Substitutions in a minibinder against a Flavobacterium thioredoxin-like protein

The site on this Flavobacterium thioredoxin-like protein posed a mixed chemical problem. Its loops and helices placed aromatic and aliphatic side chains among acids, lysines and exposed backbone, so a binder had to cover nonpolar surface without stranding polar groups. All structures and binding outcomes here were computed, and none was measured experimentally.

Target sequence: MKTTAIVVLMLFAGSAFGQWQSDLKAAIKEASATDKKVLLYFTGGEDCENCIQLQQQVLETTEFLAYAREHFVLVRQDFLSKENLEENLLIVEKYNKDGFFPLVVIIGGNAKRIGQIGVYQNETPGQYIDKLRALAH

Starting binder sequence: SPEEELRKEFIEFVKEVLKDMGLSKEDVEEVYKILENEKDLLEMMIKVLFKLNNLRNELIKKGEFNFPARETHERFLKLLRKYEKIQQ

Structure prediction before any mutation:
């Protein structure tokens, strides 16, 4: 009797479901509890051309998400979300003082900013990961 | 009205920023189109923010950006907070 193993090719839809969250306070608590850092990504969504490029070429890739799973709790801050405008303004005032979009900020478990990466300059996922390693140690 | 006063204040702020950014005439005109055509004040403010951000990103990529980003962003946030207070 042959056992036929059906290999289900899993698309990486899991990256959209599991790694990016919107709650910065919860992410900082999780990072502190698990000895990770927070990667806070400020985006302008569809109105931000350079954000779209960073997302598509790096932040949504399997290579980046595999690296990020081990080192970061991922937070996406969408400035266009009118639902929580007052809270969004407070977060921007604290972590994005210069008002750049995109901006990727590395935050420690104590909520202190460790480093940041600004305008996307067409790095590959590996090159971008190298920049993050240099900021986080 | 408070909202019309804020719109005027925001337009004058944008004119100041445009003088200092060193943008082409065509890029400046595109920003003015947003100021003239967008009727919803918050939508206008957000569209202008990201239009200027996109232009600034291109200047940064070229090594040509020389503008006080923090002071400008602080003023923009103050205008957004004024908008928030009017809506309360």
């Amino acid at each position: 009797m042959k056992t036929t193993a059906i290999v289900v090719l899993m698309l990486f839809a899991g990256s959209a479901f599991g790694q990016w969250q919107s709650d910065l306070k919860a992410a900082i608590k999780e990072a502190s509890a698990t000895d990770k850092k927070v990667l806070l990504y400020f985006t302008g969504g569809e109105d931000c051309e350079n954000c779209i490029q960073l997302q598509q070429q790096v932040l949504e890739t399997t290579e980046f998400l595999a690296y990020a799973r081990e080192h970061f709790v991922l937070v996406r801050q969408d400035f266009l979300s009118k639902e929580n405008l007052e809270e969004n303004l407070l977060i921007v005032e604290k972590y994005n003082k210069d008002g750049f979009f995109p901006l990727v900020v590395i935050i420690g478990g104590n909520a202190k900013r460790i480093g940041q990466i600004g305008v996307y300059q067409n790095e590959t996922p590996g090159q971008y990961i190298d920049k993050l390693r240099a900021l986080a140690h | 009205s408070p909202e019309e006063e804020l719109r005027k204040e925001f337009i004058e702020f944008v004119k100041e920023v445009l003088k200092d950014m060193g943008l082409s005439k065509e890029d400046v005109e595109e920003v003015y189109k947003i100021l003239e055509n967008e009727k919803d004040l918050l939508e206008m403010m957000i569209k202008v923010l990201f239009k200027l951000n996109n232009l600034r990103n291109e200047l940064i990529k070229k090594g040509e950006f020389n503008f006080p980003a923090r002071e400008t962003h602080e003023r923009f946030l103050k205008l957004l907070r004024k908008y928030e207070k009017i809506q309360q």

The 88-residue binder faced the target with helices 3 and 4 and served as the first lead. Each round applied substitutions to the current lead, the best design so far. All substitutions refer to the binder.

Round 1. The predicted verdict on p.Glu43Asn + p.Leu77Glu was essentially unchanged binding. On helix 3, Asn43 replaced a salt bridge to target Lys82 with a hydrogen bond. On helix 4, Leu77 had rested against target Val92 and Glu93, whereas Glu77 met Leu89 and brought its charge near Glu93. Both sites appeared tolerant, but the starting design remained the lead.

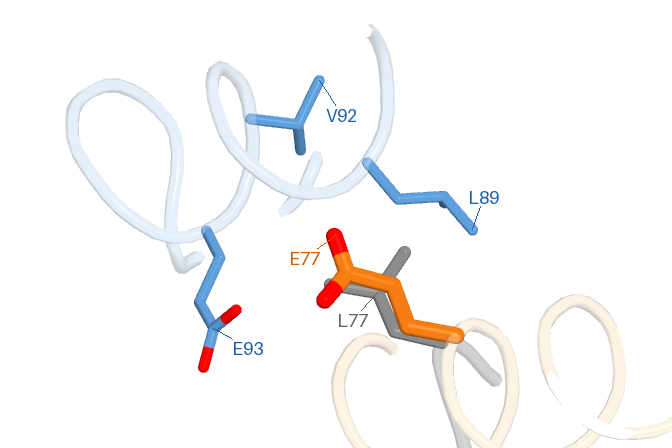
p.Leu77Glu beside target Leu89, Val92 and Glu93, with the old side chain gray, the new one orange and target residues blue. Throughout, dashed lines are the polar contacts of just the one model drawn; the description keeps to bonds found in a majority of the models.

Round 2. The p.Phe50Tyr + p.Ala69Tyr change was predicted to be about neutral for binding. On helix 3, Phe50 had nestled among target Gly44, Asp47, Phe79, Leu80 and Phe101. Tyrosine lost Phe79 but hydrogen-bonded to the backbone of target Leu80. On helix 4, Tyr69 gave up alanine's contact with target Phe100 and only grazed Asp98. Neither was kept.

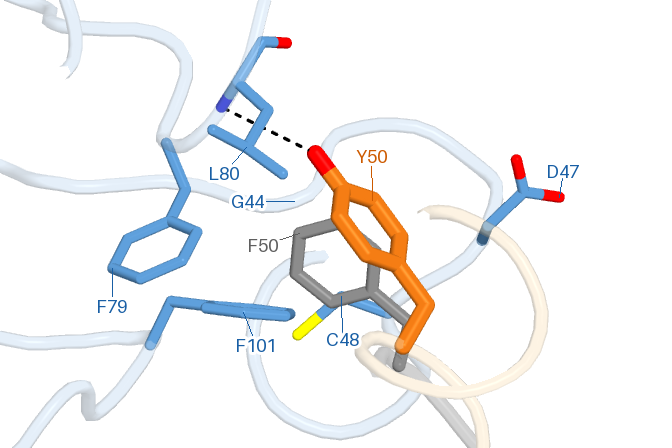
p.Phe50Tyr among target Gly44, Asp47, Phe79, Leu80 and Phe101.

Round 3. Judged against the current lead, p.Arg56Asn + p.Arg70Asp conferred diminished predicted binding. Arg56, on helix 3, had hydrogen-bonded to the backbone of target Asp98 and Gly99 and leaned on Phe100; asparagine made no lasting contact. On helix 4, Asp70 turned a salt bridge with target Asp98 into a meeting of like charges. Either loss could have contributed, and the pair was dropped.

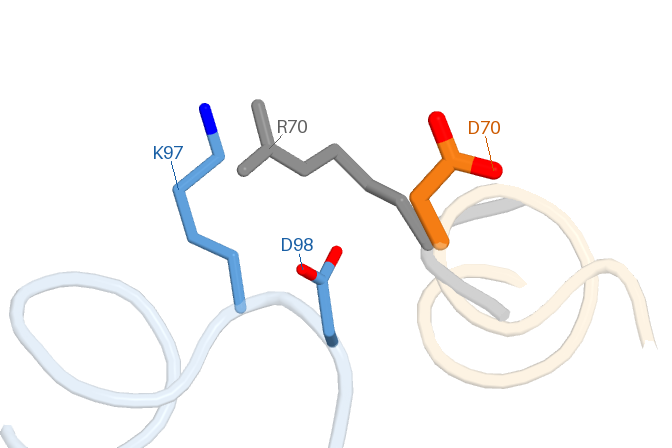
p.Arg70Asp near target Lys97 and Asp98.

Round 4. Variant p.Asn53Gln + p.Arg70Glu was annotated as strongly affinity-lowering in the prediction. Asn53, on helix 3, had hydrogen-bonded to the backbone of target Phe101, but the longer glutamine bonded to Gly99 instead. Glu70 gained a backbone hydrogen bond with target Asp98 while placing acid beside acid. The new bonds apparently could not replace the original ones, and the lead stood.

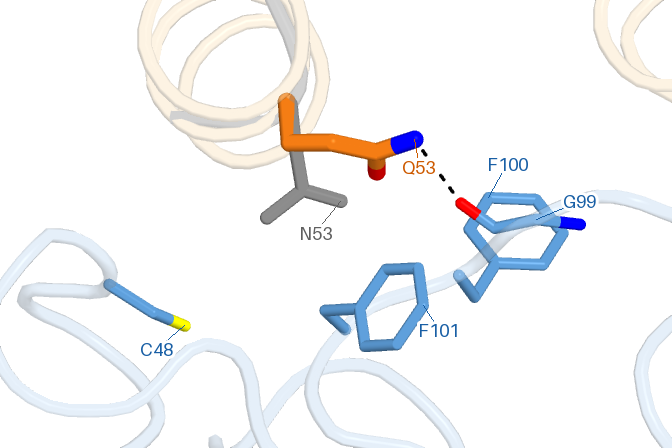
p.Asn53Gln beside target Gly99, Phe100 and Phe101.

Round 5. The computed verdict on p.Phe50Arg + p.Asn53Gln was reduced binding. Arg50 formed a salt bridge with target Asp78 and still touched Leu80, but abandoned the ring's other partners. Gln53 lay against target Phe101 without bonding to its backbone. That bond had now vanished in successive losing variants, although neither isolated its effect. The pair was discarded.

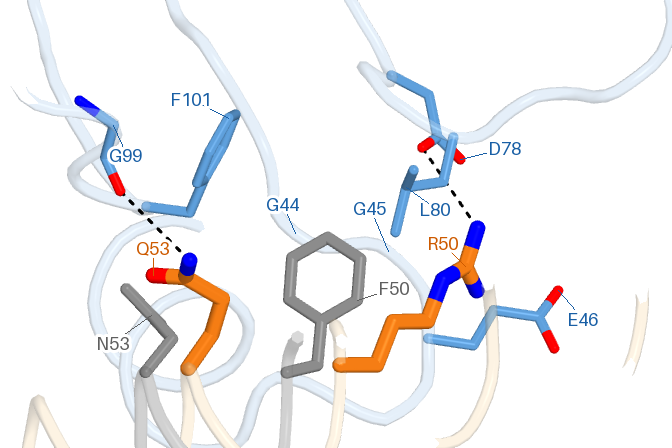
p.Phe50Arg + p.Asn53Gln with target Gly44, Asp78, Leu80, Gly99 and Phe101.

Round 6. The p.Asn54Gln + p.Asn57Gln change was predicted to hurt binding badly. Both helix 3 amides grew by a methylene. Gln54 lost asparagine's hydrogen bonds to the backbone of target Asp47 and Glu49. Gln57 still bonded to the backbone of target Phe101 and touched Val119, but binder Ile60 and Lys61 lost contact with that valine. Side-chain length seemed to matter here, and the asparagines stayed.

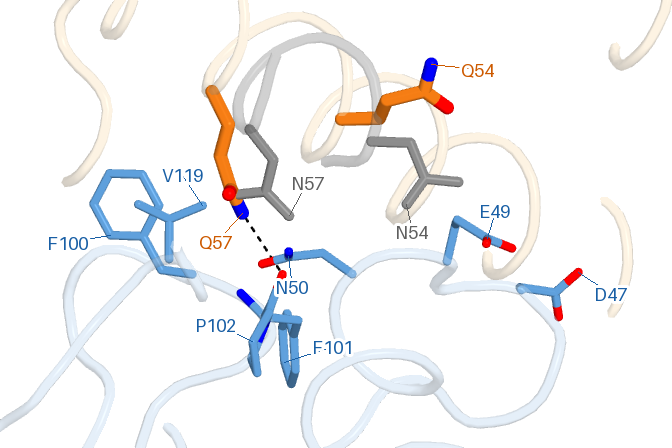
p.Asn54Gln + p.Asn57Gln with target Asp47, Glu49, Phe101 and Val119.

Round 7. Relative to the current lead, p.Asn53Leu + p.Arg81Val weakened modelled binding. Leucine resembled asparagine in size and still met target Phe101, but could not hydrogen-bond to it. On helix 4, Val81 lost arginine's salt bridge to target Glu93 and only brushed Leu89. The cost could not be divided between these polar losses, and neither substitution was retained.

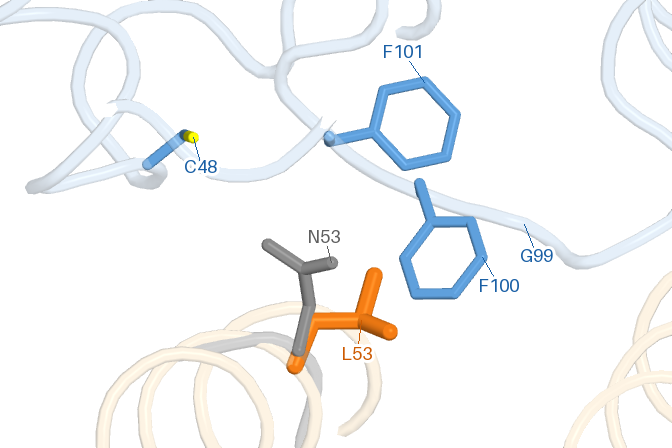
p.Asn53Leu beside target Gly99, Phe100 and Phe101.

Round 8. Variant p.Phe50Gly + p.Asn57Leu was predicted to be sharply affinity-lowering. Glycine vacated the space that the ring had filled, and may also have destabilized helix 3. Leu57 touched target Asn50 and Val119 but lost the hydrogen bond to the Phe101 backbone. Binder Asn54 also let go of target Glu49. With packing and hydrogen bonding both disrupted, the lead was unchanged.

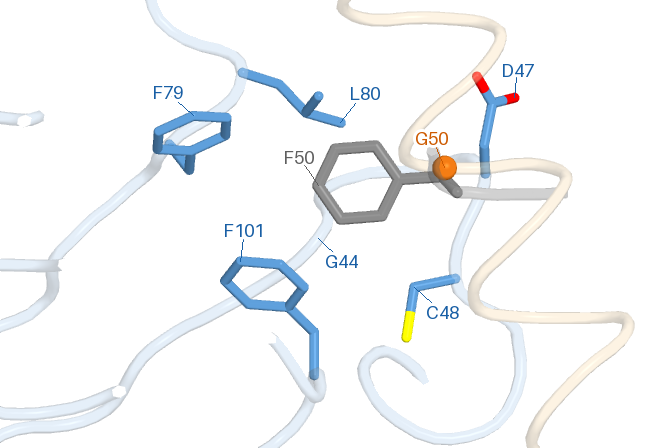
p.Phe50Gly among target Gly44, Asp47, Phe79, Leu80 and Phe101.

Round 9. For p.Arg56Ala + p.Leu77Val, the predicted verdict was little change in binding. Ala56 shed arginine's backbone hydrogen bonds and scarcely reached target Phe100, while Val77 shifted from target Val92 and Glu93 to Leu89. The Arg56 bonds thus looked dispensable, pointing toward Asp70 as the likelier problem in round 3. The variant was not adopted.

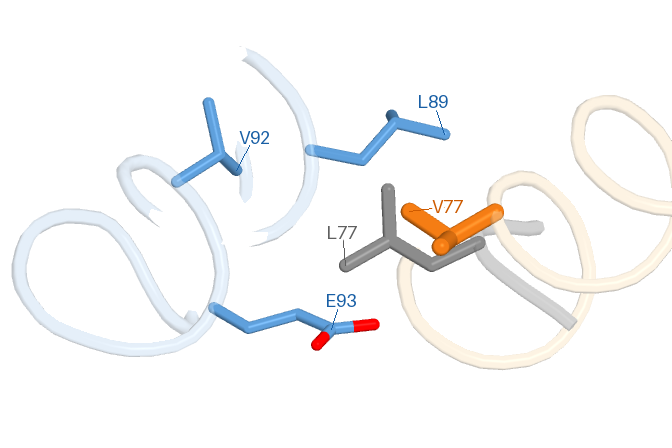
p.Leu77Val near target Leu89, Val92 and Glu93.

Round 10. The p.Leu77Val + p.Glu84Lys change was roughly neutral for computed binding. Val77 touched target Leu89 and Glu93. Near the end of helix 4, Glu84 had lain against target Leu85 and close to the like-charged Glu86. Lysine formed a salt bridge with Glu86 but left Leu85. Better charge pairing brought no evident net gain, and the lead stayed.

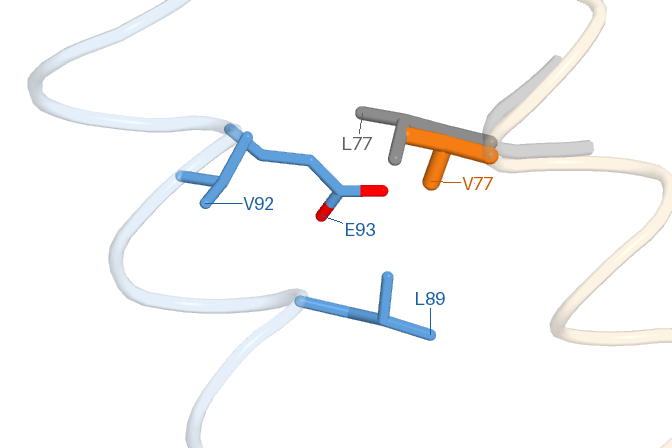
p.Leu77Val with target Leu89, Val92 and Glu93.

Round 11. Compared with the current lead, p.Leu42Thr + p.Arg56Tyr conferred greatly diminished predicted binding. On helix 3, Thr42 retained little of leucine's contact with target Lys82, and binder Glu43 lost its salt bridge there. Tyr56 met target Phe100 without arginine's hydrogen bonds, while binder Ile60 lost that ring. Since Ala56 had been tolerated, tyrosine's bulk or the smaller, polar Thr42 seemed more plausible causes than the missing bonds. Both were dropped.

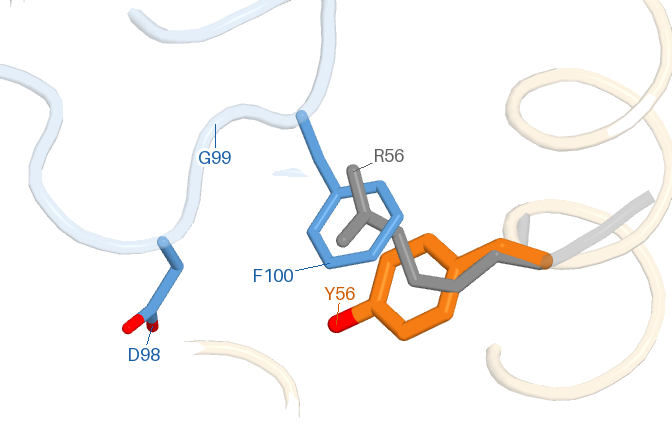
p.Arg56Tyr beside target Asp98, Gly99 and Phe100.

Round 12. Variant p.Leu49Ile + p.Ile60Tyr was annotated as affinity-preserving in the model. On helix 3, the branched Ile49 lost leucine's contact with target Phe79, and Tyr60 kept Val119 but not Phe100. Binder His73 gained a hydrogen bond to the backbone of target Asn96, perhaps offsetting those losses. Neither substitution was carried forward.

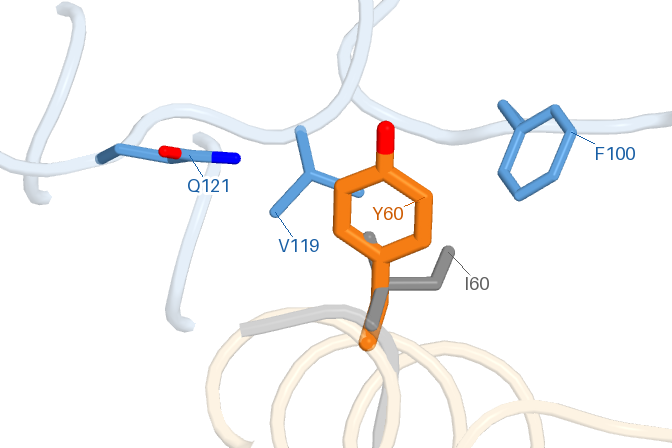
p.Ile60Tyr near target Phe100, Val119 and Gln121.

Round 13. The modelled verdict on p.Leu42Ile + p.Phe50Leu was about the same binding. Ile42 preserved the contact with target Lys82. Leu50 held target Gly44, Asp47 and Leu80 but lost Phe79 and Phe101, which binder Leu77 and Leu49 respectively picked up. An aromatic ring at position 50 therefore seemed optional. The lead remained.

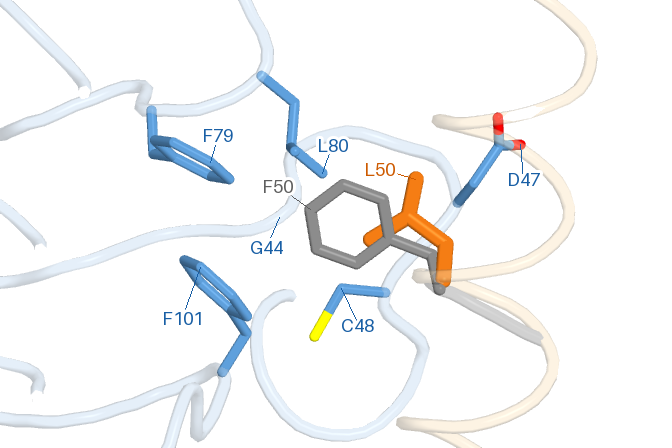
p.Phe50Leu among target Gly44, Asp47, Phe79, Leu80 and Phe101.

Round 14. The p.Asn53Met + p.Arg70Asn change hurt predicted binding severely. Met53 only skimmed target Gly99 and Phe101, with no backbone hydrogen bond. Asn70 touched target Asp98 but could not form a salt bridge. This loss required no charge repulsion, suggesting that at least one of the original polar interactions was valuable in itself. The pair was rejected.

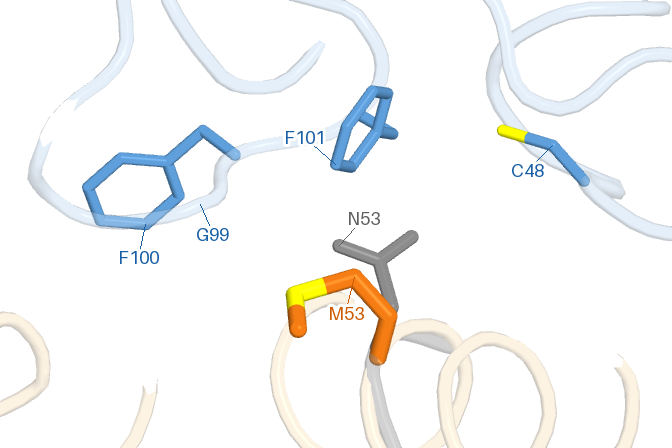
p.Asn53Met beside target Gly99, Phe100 and Phe101.

Round 15. Judged against the current lead, p.Phe50Met + p.Ala69Leu conferred no clear change in predicted binding. Met50 kept target Gly44, Asp47 and Phe101 but lost Phe79 and Leu80. Leu69 left target Phe100 and only glanced off Asp98. The flexible methionine seemed an adequate filler, while a larger residue at 69 again found little to hold. Neither was kept.

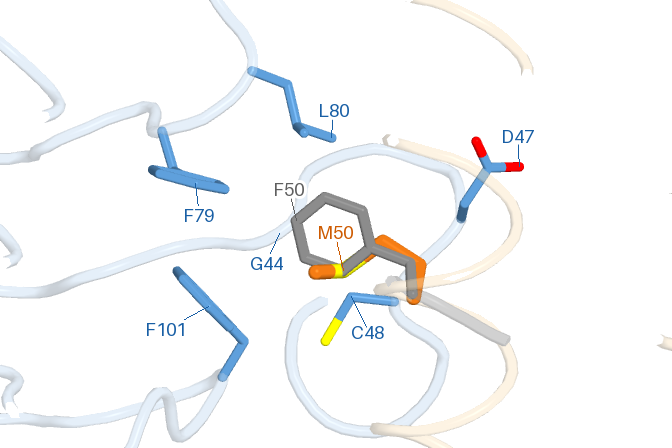
p.Phe50Met among target Gly44, Asp47, Phe79, Leu80 and Phe101.

Round 16. Variant p.Leu49Phe + p.His73Phe was predicted to be affinity-enhancing. Phe49 retained target Phe79 and added Phe101. On helix 4, Phe73 kept histidine's contacts with target Val92, Asp98 and Gly99 and also reached Phe79 and Phe101. Binder Phe76 and Leu77 joined in against target Phe79. The resulting aromatic cluster probably buried nonpolar surface more fully, though neither substitution was tested alone. This variant became the current lead.

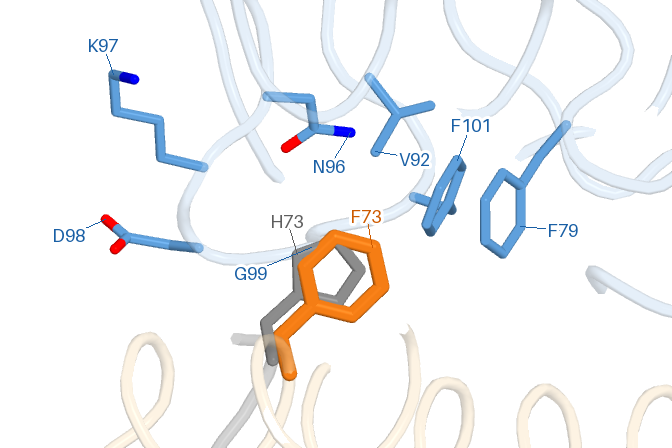
p.His73Phe among target Phe79, Val92, Asp98, Gly99 and Phe101.

Round 17. The computed verdict on p.Phe50Lys + p.Arg81Trp was binding similar to that of the new lead. Lys50 surrendered most of the ring's contacts but kept target Leu80 and formed a salt bridge with Asp47. Trp81 spread over target Glu86, Leu89, Leu90 and Glu93, replacing the salt bridge to Glu93 with a hydrogen bond. Gains and losses may have cancelled, and the round 16 lead stood.

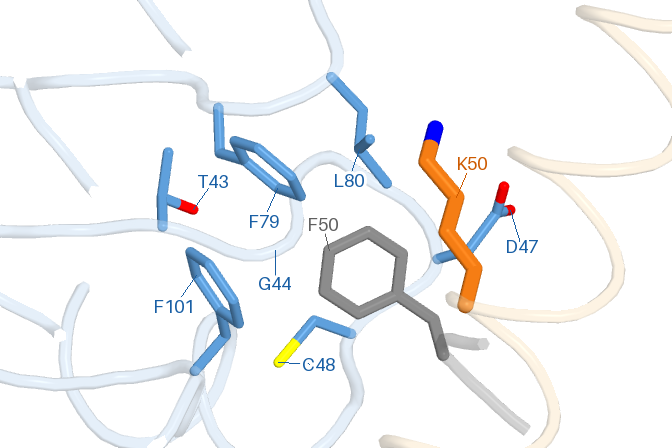
p.Phe50Lys near target Gly44, Asp47, Phe79, Leu80 and Phe101.

Round 18. The p.Ile46Phe + p.Glu84Ile change helped predicted binding. On helix 3, Ile46 had touched only target Leu80, whereas phenylalanine also reached Phe79, Lys82 and Leu85. Ile84 gave up a hydrogen bond to the backbone of target Glu86, but removed the like-charge pairing and lay against Leu85 and Glu86. Binder Leu42 also met Leu85. Fuller burial of that leucine plausibly explained the joint gain, and both substitutions were adopted.

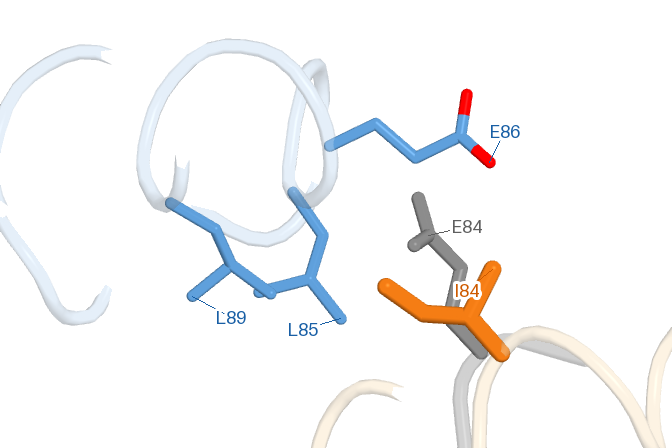
p.Glu84Ile beside target Leu85, Glu86 and Leu89.

The round 18 variant was the best design overall, carrying p.Ile46Phe + p.Leu49Phe + p.His73Phe + p.Glu84Ile. Its interface was modelled with confidence, and it was predicted to bind better than the starting design.

Final binder sequence: SPEEELRKEFIEFVKEVLKDMGLSKEDVEEVYKILENEKDLLEMMFKVFFKLNNLRNELIKKGEFNFPARETFERFLKLLRKYIKIQQ

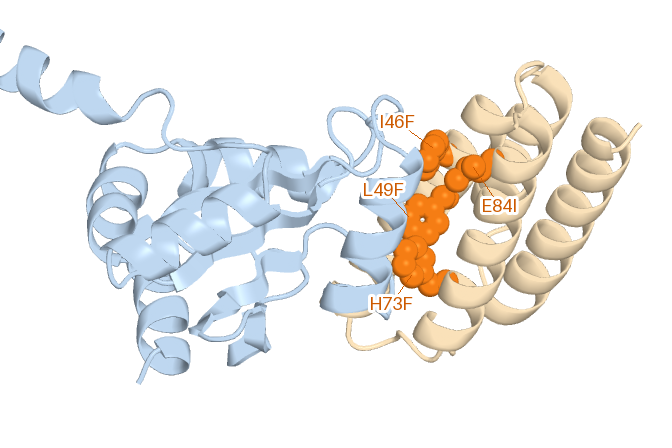
The final complex, with the target pale blue, the binder pale orange and side chains that differ from the start as orange spheres.

For this target, the predictions favored a broad nonpolar center: binder phenylalanines at 46, 49 and 73 gathered around target Phe79 and Phe101, with Phe46 and Ile84 covering Leu85. Position 50 accepted Phe, Tyr, Leu, Met and, alongside Trp81, Lys, whereas the Gly and Arg variants fared worse in their pairings.

Around that center, the predictions favored short amides at binder positions 53, 54 and 57 to meet the backbone of target Phe101, Asp47 and Glu49, and arginine at 70 opposite Asp98. Every variant that altered one of these lost ground, although each carried a second substitution. Positions 43, 60, 69 and 77 were more forgiving. The predictions argued against lengthening those asparagines or making them nonpolar, removing or reversing the charge at 70, emptying position 50, and combining Thr42 with Tyr56.